Biochemist: The target is a bacterial DUF4286 family protein: MTAYFIVRAEVEPDARDAFDRWYETEHLPDAVAALGAAGASRGWSGVEDNVHVAFYEFADMAAVQRMMASDALKGMIAEFSRHWDGKVTRTRDAVELIQKI

The starting binder is a nanobody: QVQLQESGGGLVQAGGSLRLSCAASGTTSRIRLMGWYRQAPGKERELVASIVADYVTNYADSVKGRFTISRDNAKNTVYLQMNSLKPEDTAVYYCAVLIFDIRRGLKGIRYWGQGTQVTVSS

Computed backbone of the complex, before any changes:
């Protein structure tokens, strides 16, 4: 079953525009390539100010778990922190899609 | 159309070193991933090493500590330094790149080189 790796980011208001441009042009494409995702999407929360959520699609939960243990993810996290330390706080989730209507 | 030109393969004794190069041409689109795969006779093609940007690397467990991938983004060229070579490393090595077409979303197009033979003798 399709599974998602999900990254939620709380972004300082004065960093939001730069974060948005960087995510669009650099980070999302690099992350898909580095993590081996089948696709990705991202957006800003409609209910929490300055909260960004990215969704990375994988063939199954086993693929997500292999990616989460990878050096590639460690490298992407380090690169993210180099740009945004002190300005962005993240949490991560992995979700298996078990129903779609 | 992207063209990939590999070089640097050859015959080497066990314990020796080789450096592979692969230059990409024929595109103005940004190359997100560059990498090396290998295929030994009777086996499936496997990832050896890949690099995104110039520092996000991934290595097969069998080559960690012996092989180093790097890239020169100005020249669209990827390198594989292979040290402490073993007979098990004998294979055809293929360069690969992943380029994103923004009109196709984030789904990239993968291009392959023609391969270069690496032979490690005992």
């Amino acid at each position: 079953m399709t599974a998602y790796f999900i990254v939620r980011a709380e972004v300082e208001p004065d960093a939001r525009d730069a974060f948005d441009r960087w995510y669009e042009t650099e980070h999302l494409p690099d992350a898909v390539a580095a993590l081996g995702a089948a696709g990705a999407s991202r957006g800003w929360s409609g209910v929490e100010d300055n909260v960004h959520v990215a969704f990375y699609e994988f063939a199954d939960m086993a693929a997500v778990q292999r990616m989460m243990a990878s050096d590639a993810l460690k490298g992407m996290i380090a690169e993210f922190s180099r740009h945004w330390d002190g300005k962005v706080t993240r949490t991560r989730d992995a979700v298996e899609l078990i129903q779609k209507i | 159309q992207v063209q990939l030109q590999e070089s640097g393969g050859g015959l080497v004794q066990a314990g020796g070193s080789l450096r592979l190069s692969c230059a990409a041409s024929g595109t103005t689109s940004r190359i997100r991933l560059m990498g090396w795969y290998r295929q030994a006779p009777g086996k499936e093609r496997e990832l050896v090493a890949s690099i995104v940007a110039d520092y996000v690397t991934n290595y097969a467990d069998s080559v960690k500590g012996r092989f180093t991938i790097s890239r020169d983004n100005a020249k669209n060229t990827v390198y594989l330094q292979m040290n402490s070579l073993k007979p098990e490393d004998t294979a055809v090595y293929y360069c690969a790149v992943l380029i994103f077409d923004i009109r196709r979303g984030l789904k990239g197009i993968r291009y392959w080189g023609q391969g270069t033979q690496v032979t490690v003798s005992s």

Where does it sit?

Structural biologist: Across two helical stretches of the target, numbering each chain sequentially. One has acidic E26 and D30 beside nonpolar P29, V32, A33 and A34. The other has A72, G75 and M76, flanked by D71, E79 and R82. Every structure and binding outcome here is a computed prediction, not a measurement.

Biochemist: The first step is L33→W in the binder's CDR1, where leucine rests against target A33. What is the expected affinity change?

Structural biologist: A decrease. The variant has no reliable pose, so I can only infer that tryptophan is too bulky there.

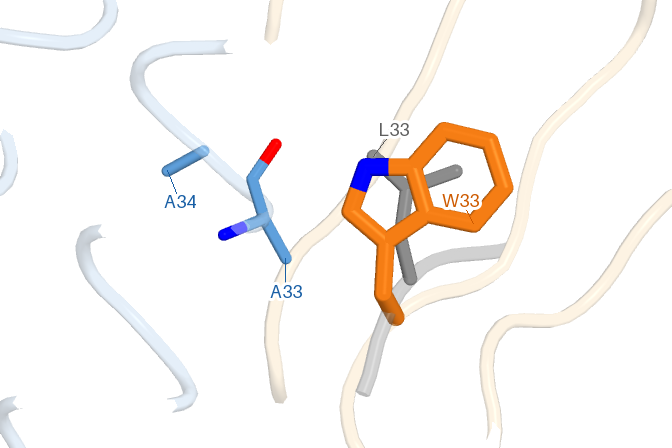
L33→W by target A33 and A34, with the old side chain gray, the new one orange and target residues blue. Throughout, dashed lines are the polar contacts of just the one model drawn; some don't hold up in repeat predictions, and the text doesn't count them.

Biochemist: In CDR2, V52 lies against target D30, A33 and A34, while T57 grazes D71 and A72. How do V52→Y and T57→N together change affinity?

Structural biologist: They are predicted to lower it, and the placement becomes uncertain. Tyrosine may crowd the helix, but the two effects cannot be separated.

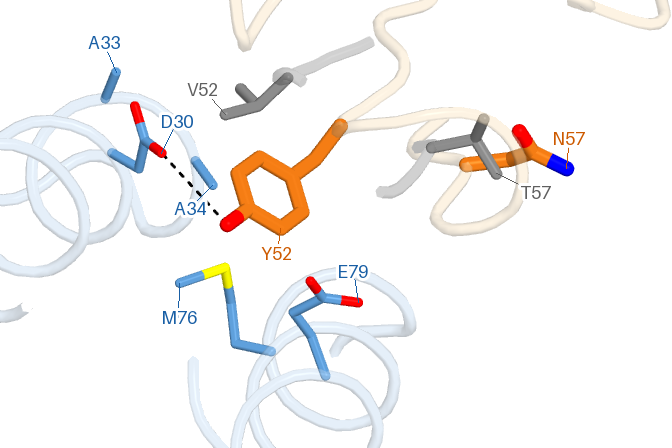
V52→Y and T57→N, with target D30, A33, A34, M76 and E79.

Biochemist: Binder V56 covers target A72, G75 and M76. Does V56→P help or hurt?

Structural biologist: It hurts predicted binding, and no convincing complex emerges. Proline restricts the backbone and removes its amide hydrogen, which could distort CDR2.

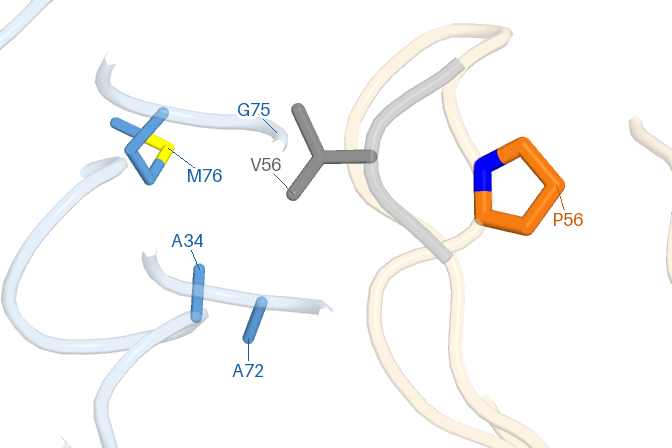
V56→P laid onto the earlier pose, near target A72, G75 and M76.

Biochemist: Binder R32 hydrogen-bonds to the target's T25 backbone, touches P29 and forms a salt bridge with D30. Binder V52 meets D30, A33 and A34, and F100 in CDR3 meets P29, V32 and A33. How does R32→Q with V52→L and F100→L compare with the current lead?

Structural biologist: It falls short in the prediction, with no dependable pose. Glutamine cannot keep the salt bridge, a plausible cost, though either leucine could contribute.

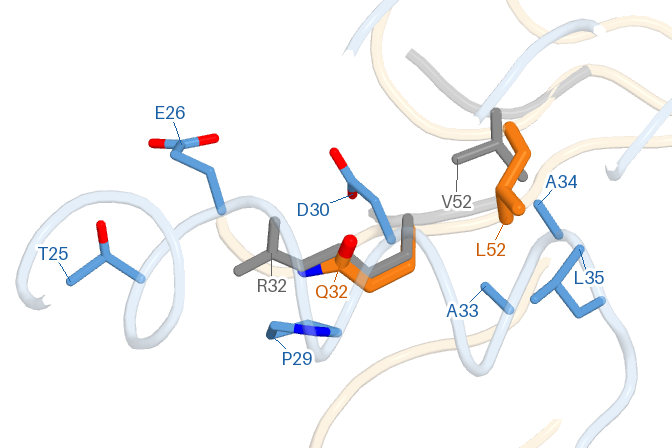
V52→L and R32→Q on the earlier pose, near target T25, P29, D30 and A33.

Biochemist: Take R32→Y and V52→S, at those same contacts around target D30, plus L98→I, where the binder's leucine touches A33. What affinity change is expected?

Structural biologist: A decrease, and the new contacts are unresolved. Losing both positive charge and nonpolar surface may matter, but no single change can be blamed.

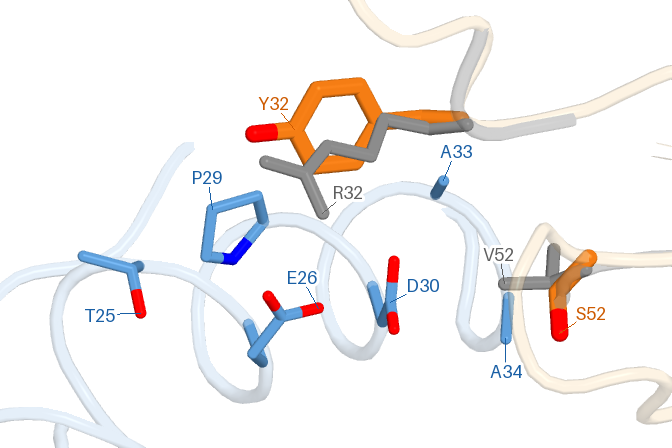
R32→Y and V52→S on the earlier pose, near target P29, D30, A33 and A34.

Biochemist: How does V52→R alone affect affinity, replacing the valine against target D30, A33 and A34?

Structural biologist: It lowers predicted affinity and leaves the pose uncertain. Despite the nearby aspartate, this spot probably suits a compact nonpolar side chain. The starting design remains the current lead.

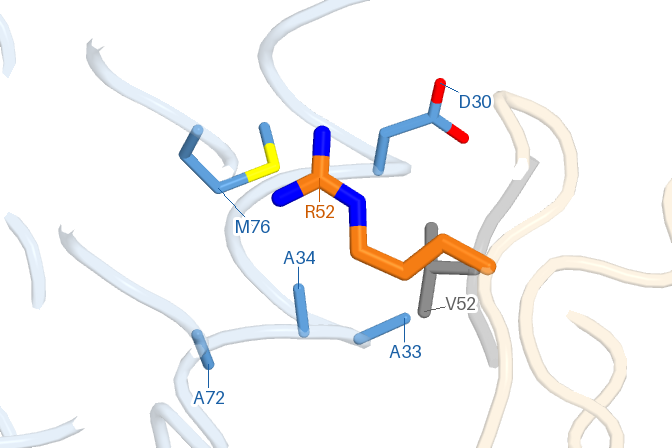
V52→R laid onto the earlier pose, near target D30, A33, A34 and M76.

Biochemist: Binder L106 contacts target L28, P29, V32 and A40, and T57 skims D71 and A72. Does T57→S with L106→G help or hurt?

Structural biologist: It is predicted to hurt, with no clear binding arrangement. Glycine removes a hydrophobic side chain and may loosen CDR3, although this step does not isolate it.

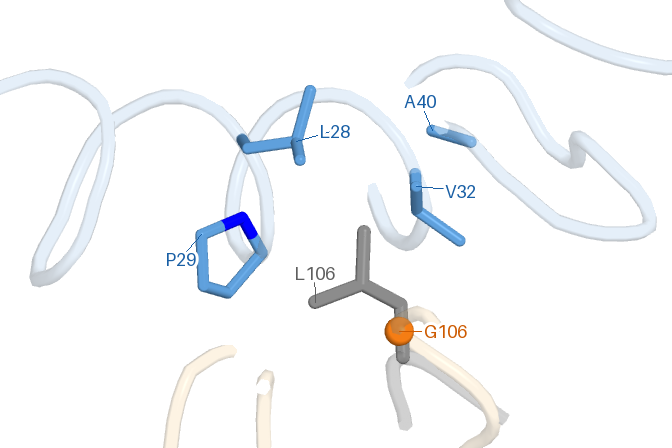
L106→G with target L28, P29, V32 and A40.

Biochemist: Binder Y55 hydrogen-bonds to and leans on target E79, while its neighbours A53 and N58 make no consistent contact. How does A53→K with Y55→H and N58→E compare with the current lead?

Structural biologist: It far outperforms it in predicted affinity, and all three changes carry forward. K53 forms a salt bridge with target D30 and lies against E79. H55 keeps a hydrogen bond to E79. E58 hydrogen-bonds to the backbone of D71 and A72 and touches A72. Added polar links to both helices probably explain the gain, though the credit belongs to the set.

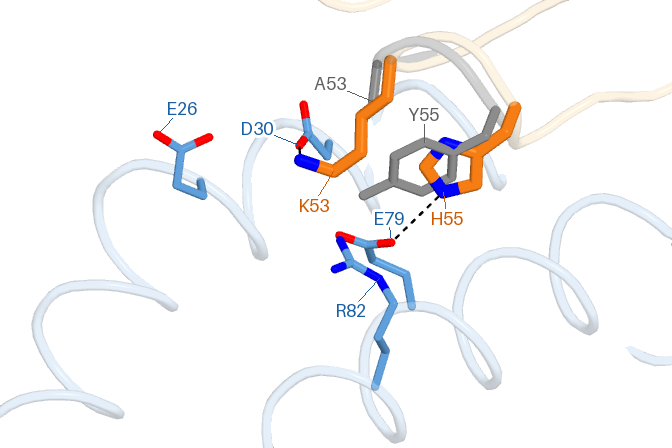
Y55→H and A53→K with target E26, D30, E79 and R82.

Biochemist: In this new lead, T57 still only brushes target D71 and A72. What is the expected affinity change for T57→Y?

Structural biologist: A large decrease. No trustworthy pose remains, perhaps because there is too little room for an aromatic ring.

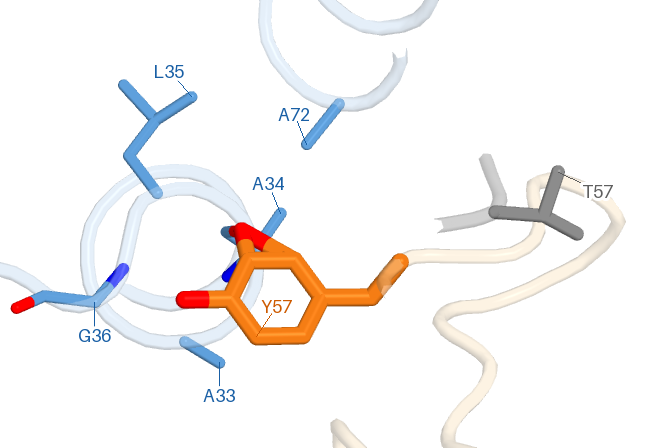
T57→Y with target A33, A34, L35, G36 and A72.

Biochemist: Binder L33 sits on target A33, and F100 now on P29 and V32. How do L33→T and F100→S change affinity?

Structural biologist: They sharply lower it in the prediction, and the binder cannot be placed reliably. Smaller, polar side chains probably cover this nonpolar patch poorly.

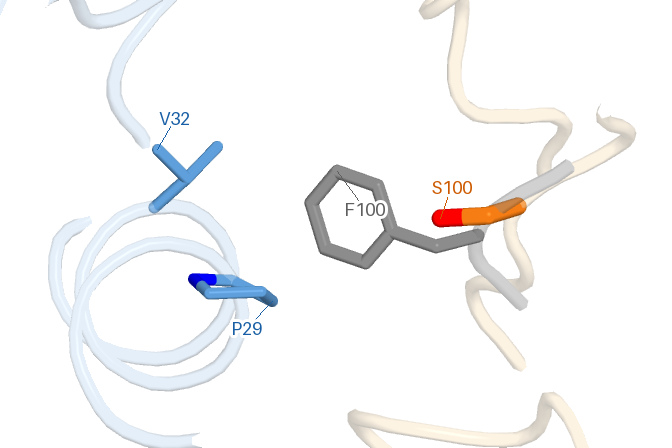
F100→S laid onto the earlier pose, with target P29 and V32.

Biochemist: Binder V56 touches target A72, G75 and M76, while L106 now reaches only L28. Does V56→I with L106→I help or hurt?

Structural biologist: It helps predicted binding, and both changes join the current lead. I56 keeps the same partners, I106 has no stable contact, and a salt bridge from framework K64 to target D71 disappears. Isoleucine's extra carbon may fill the space over G75 better, but neither change is tested alone.

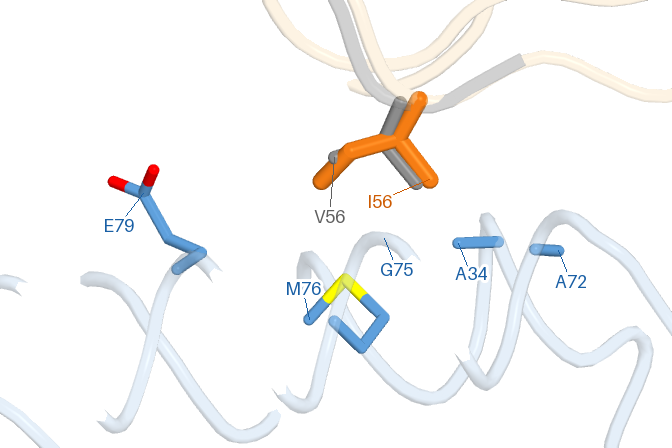
V56→I with target A34, A72, G75, M76 and E79.

Biochemist: With L33 against target A33 and I56 against A72, G75 and M76, how does L33→M plus I56→T compare with the current lead?

Structural biologist: Its predicted affinity falls far short, with no credible pose. Threonine would put a hydroxyl on a nonpolar surface, and flexible methionine may fit less snugly than leucine.

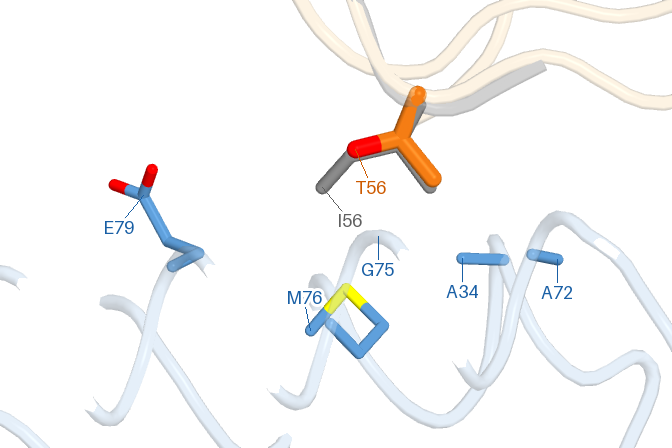
I56→T on the earlier pose, near target A72, G75 and M76.

Biochemist: What affinity change is expected from F100→I, replacing the ring that rests on target P29 and V32?

Structural biologist: An increase, so this becomes the current lead. I100 touches the same residues, so the contacts alone do not explain it. A branched aliphatic shape may simply fit better.

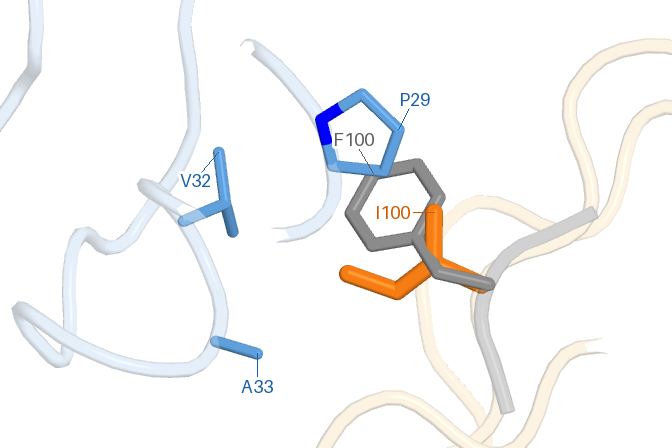
F100→I with target P29, V32 and A33.

Biochemist: In CDR3, I102 touches target P29, and I109 has no lasting contact. How do I102→V and I109→L change affinity?

Structural biologist: They leave predicted affinity about the same and are not kept. V102 still reaches P29 and L109 stays unengaged, which probably explains the tolerance.

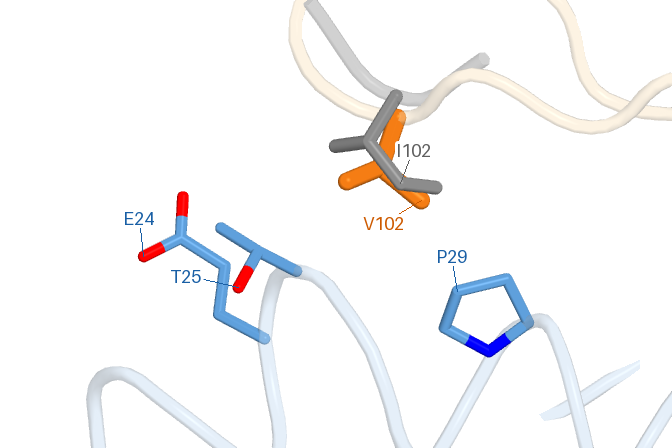
I102→V with target E24, T25 and P29.

Biochemist: Binder L98 contacts target A33. Does L98→V help or hurt?

Structural biologist: Neither, in the prediction, so leucine stays. Valine loses that contact, and binder E58 comes close to the like-charged target D71. The L98 contact seems to contribute little.

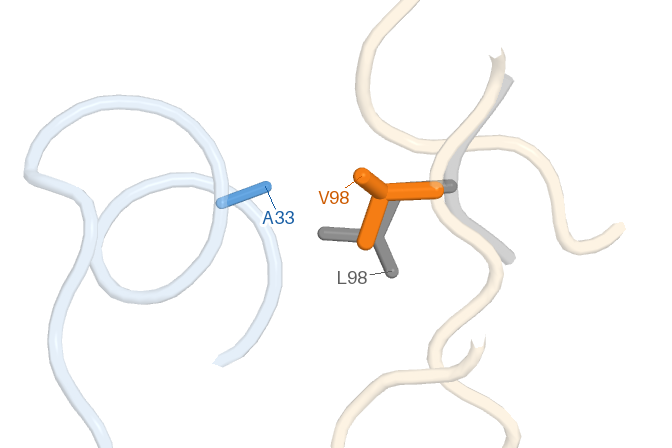
L98→V with target A33.

Biochemist: How does T57→S alone compare with the current lead, given threonine's glancing contact with target D71 and A72?

Structural biologist: It closely matches it in predicted affinity, and threonine stays. Serine grazes the same residues. That points toward L106→G as the cost in the earlier pair, though the surrounding design has since changed.

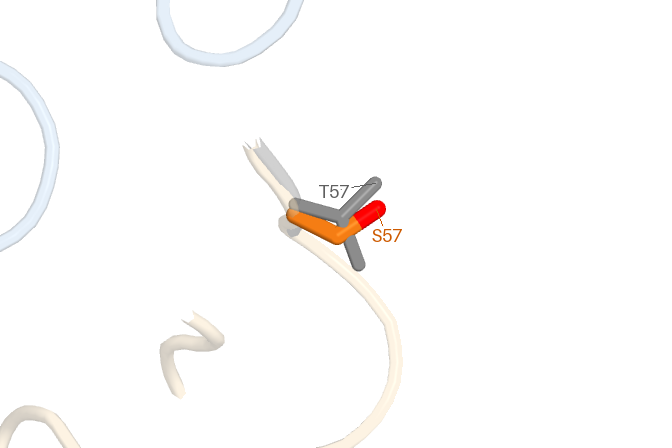
T57→S, with no target residue close enough to be drawn.

Biochemist: Binder R32 now forms salt bridges with target E26 and D30, besides its T25 hydrogen bond and P29 contact. What is the expected affinity change for R32→G?

Structural biologist: A large decrease. Glycine loses all of those and merely brushes target A33. Binder R30 gains a salt bridge to D30, and K53 one to E26, but these apparently cannot replace an arginine that combines charge, hydrogen bonding and packing.

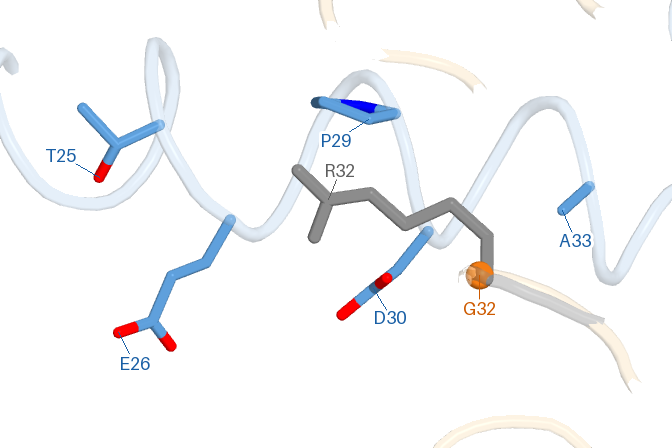
R32→G with target T25, E26, P29, D30 and A33.

Biochemist: How do R32→W, I56→P and L98→V together change affinity? They replace that same arginine, the isoleucine over target A72, G75 and M76, and the leucine on A33.

Structural biologist: They lower predicted affinity greatly, leaving no reliable pose. Since L98→V alone is neutral, the lost arginine, the proline or both are the likelier causes.

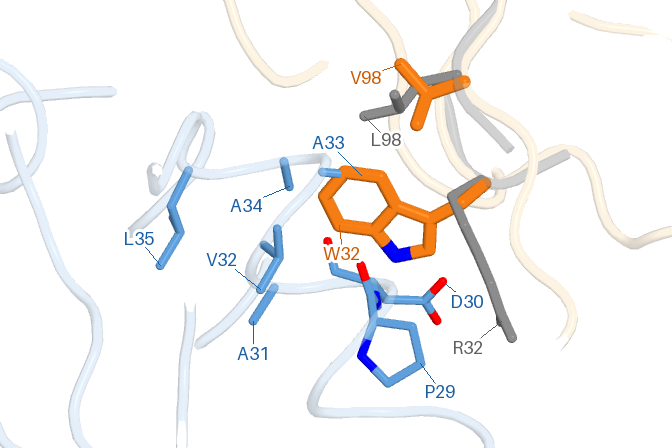
R32→W and L98→V on the earlier pose, near target P29, D30, V32 and A33.

Biochemist: Which design comes out best overall?

Structural biologist: The one carrying A53→K, Y55→H, V56→I, N58→E, F100→I and L106→I: QVQLQESGGGLVQAGGSLRLSCAASGTTSRIRLMGWYRQAPGKERELVASIVKDHITEYADSVKGRFTISRDNAKNTVYLQMNSLKPEDTAVYYCAVLIIDIRRGIKGIRYWGQGTQVTVSS

Its predicted binding is far better than the starting design's, with moderate confidence in the modelled interface.

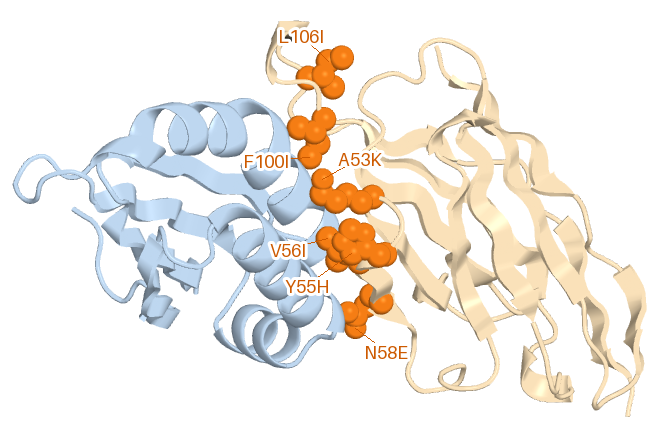
The final complex, with the target pale blue, the binder pale orange and side chains that differ from the start as orange spheres.

Biochemist: What does this target want from a binder?

Structural biologist: The predictions favor positive charge facing its acidic residues: binder R32 against E26, D30 and the T25 backbone, and K53 bridging D30 and E79. Hydrogen bonds extend the interface, from H55 to target E79 and R82, and from E58 to the D71 and A72 backbone. K53, H55 and E58 are supported only as a group.

They also favor aliphatic side chains on the nonpolar helix faces: binder L33 and V52 around target A33, I56 over A72, G75 and M76, and I100 on P29 and V32. Binder positions 57, 98, 102 and 109 tolerate some conservative changes.

They argue against replacing R32, putting large side chains at 33, 52 or 57, and placing proline at 56. Less certainly, because those changes come in combinations, they disfavor glycine at 106 and small polar residues at the hydrophobic positions 33, 52, 56 and 100.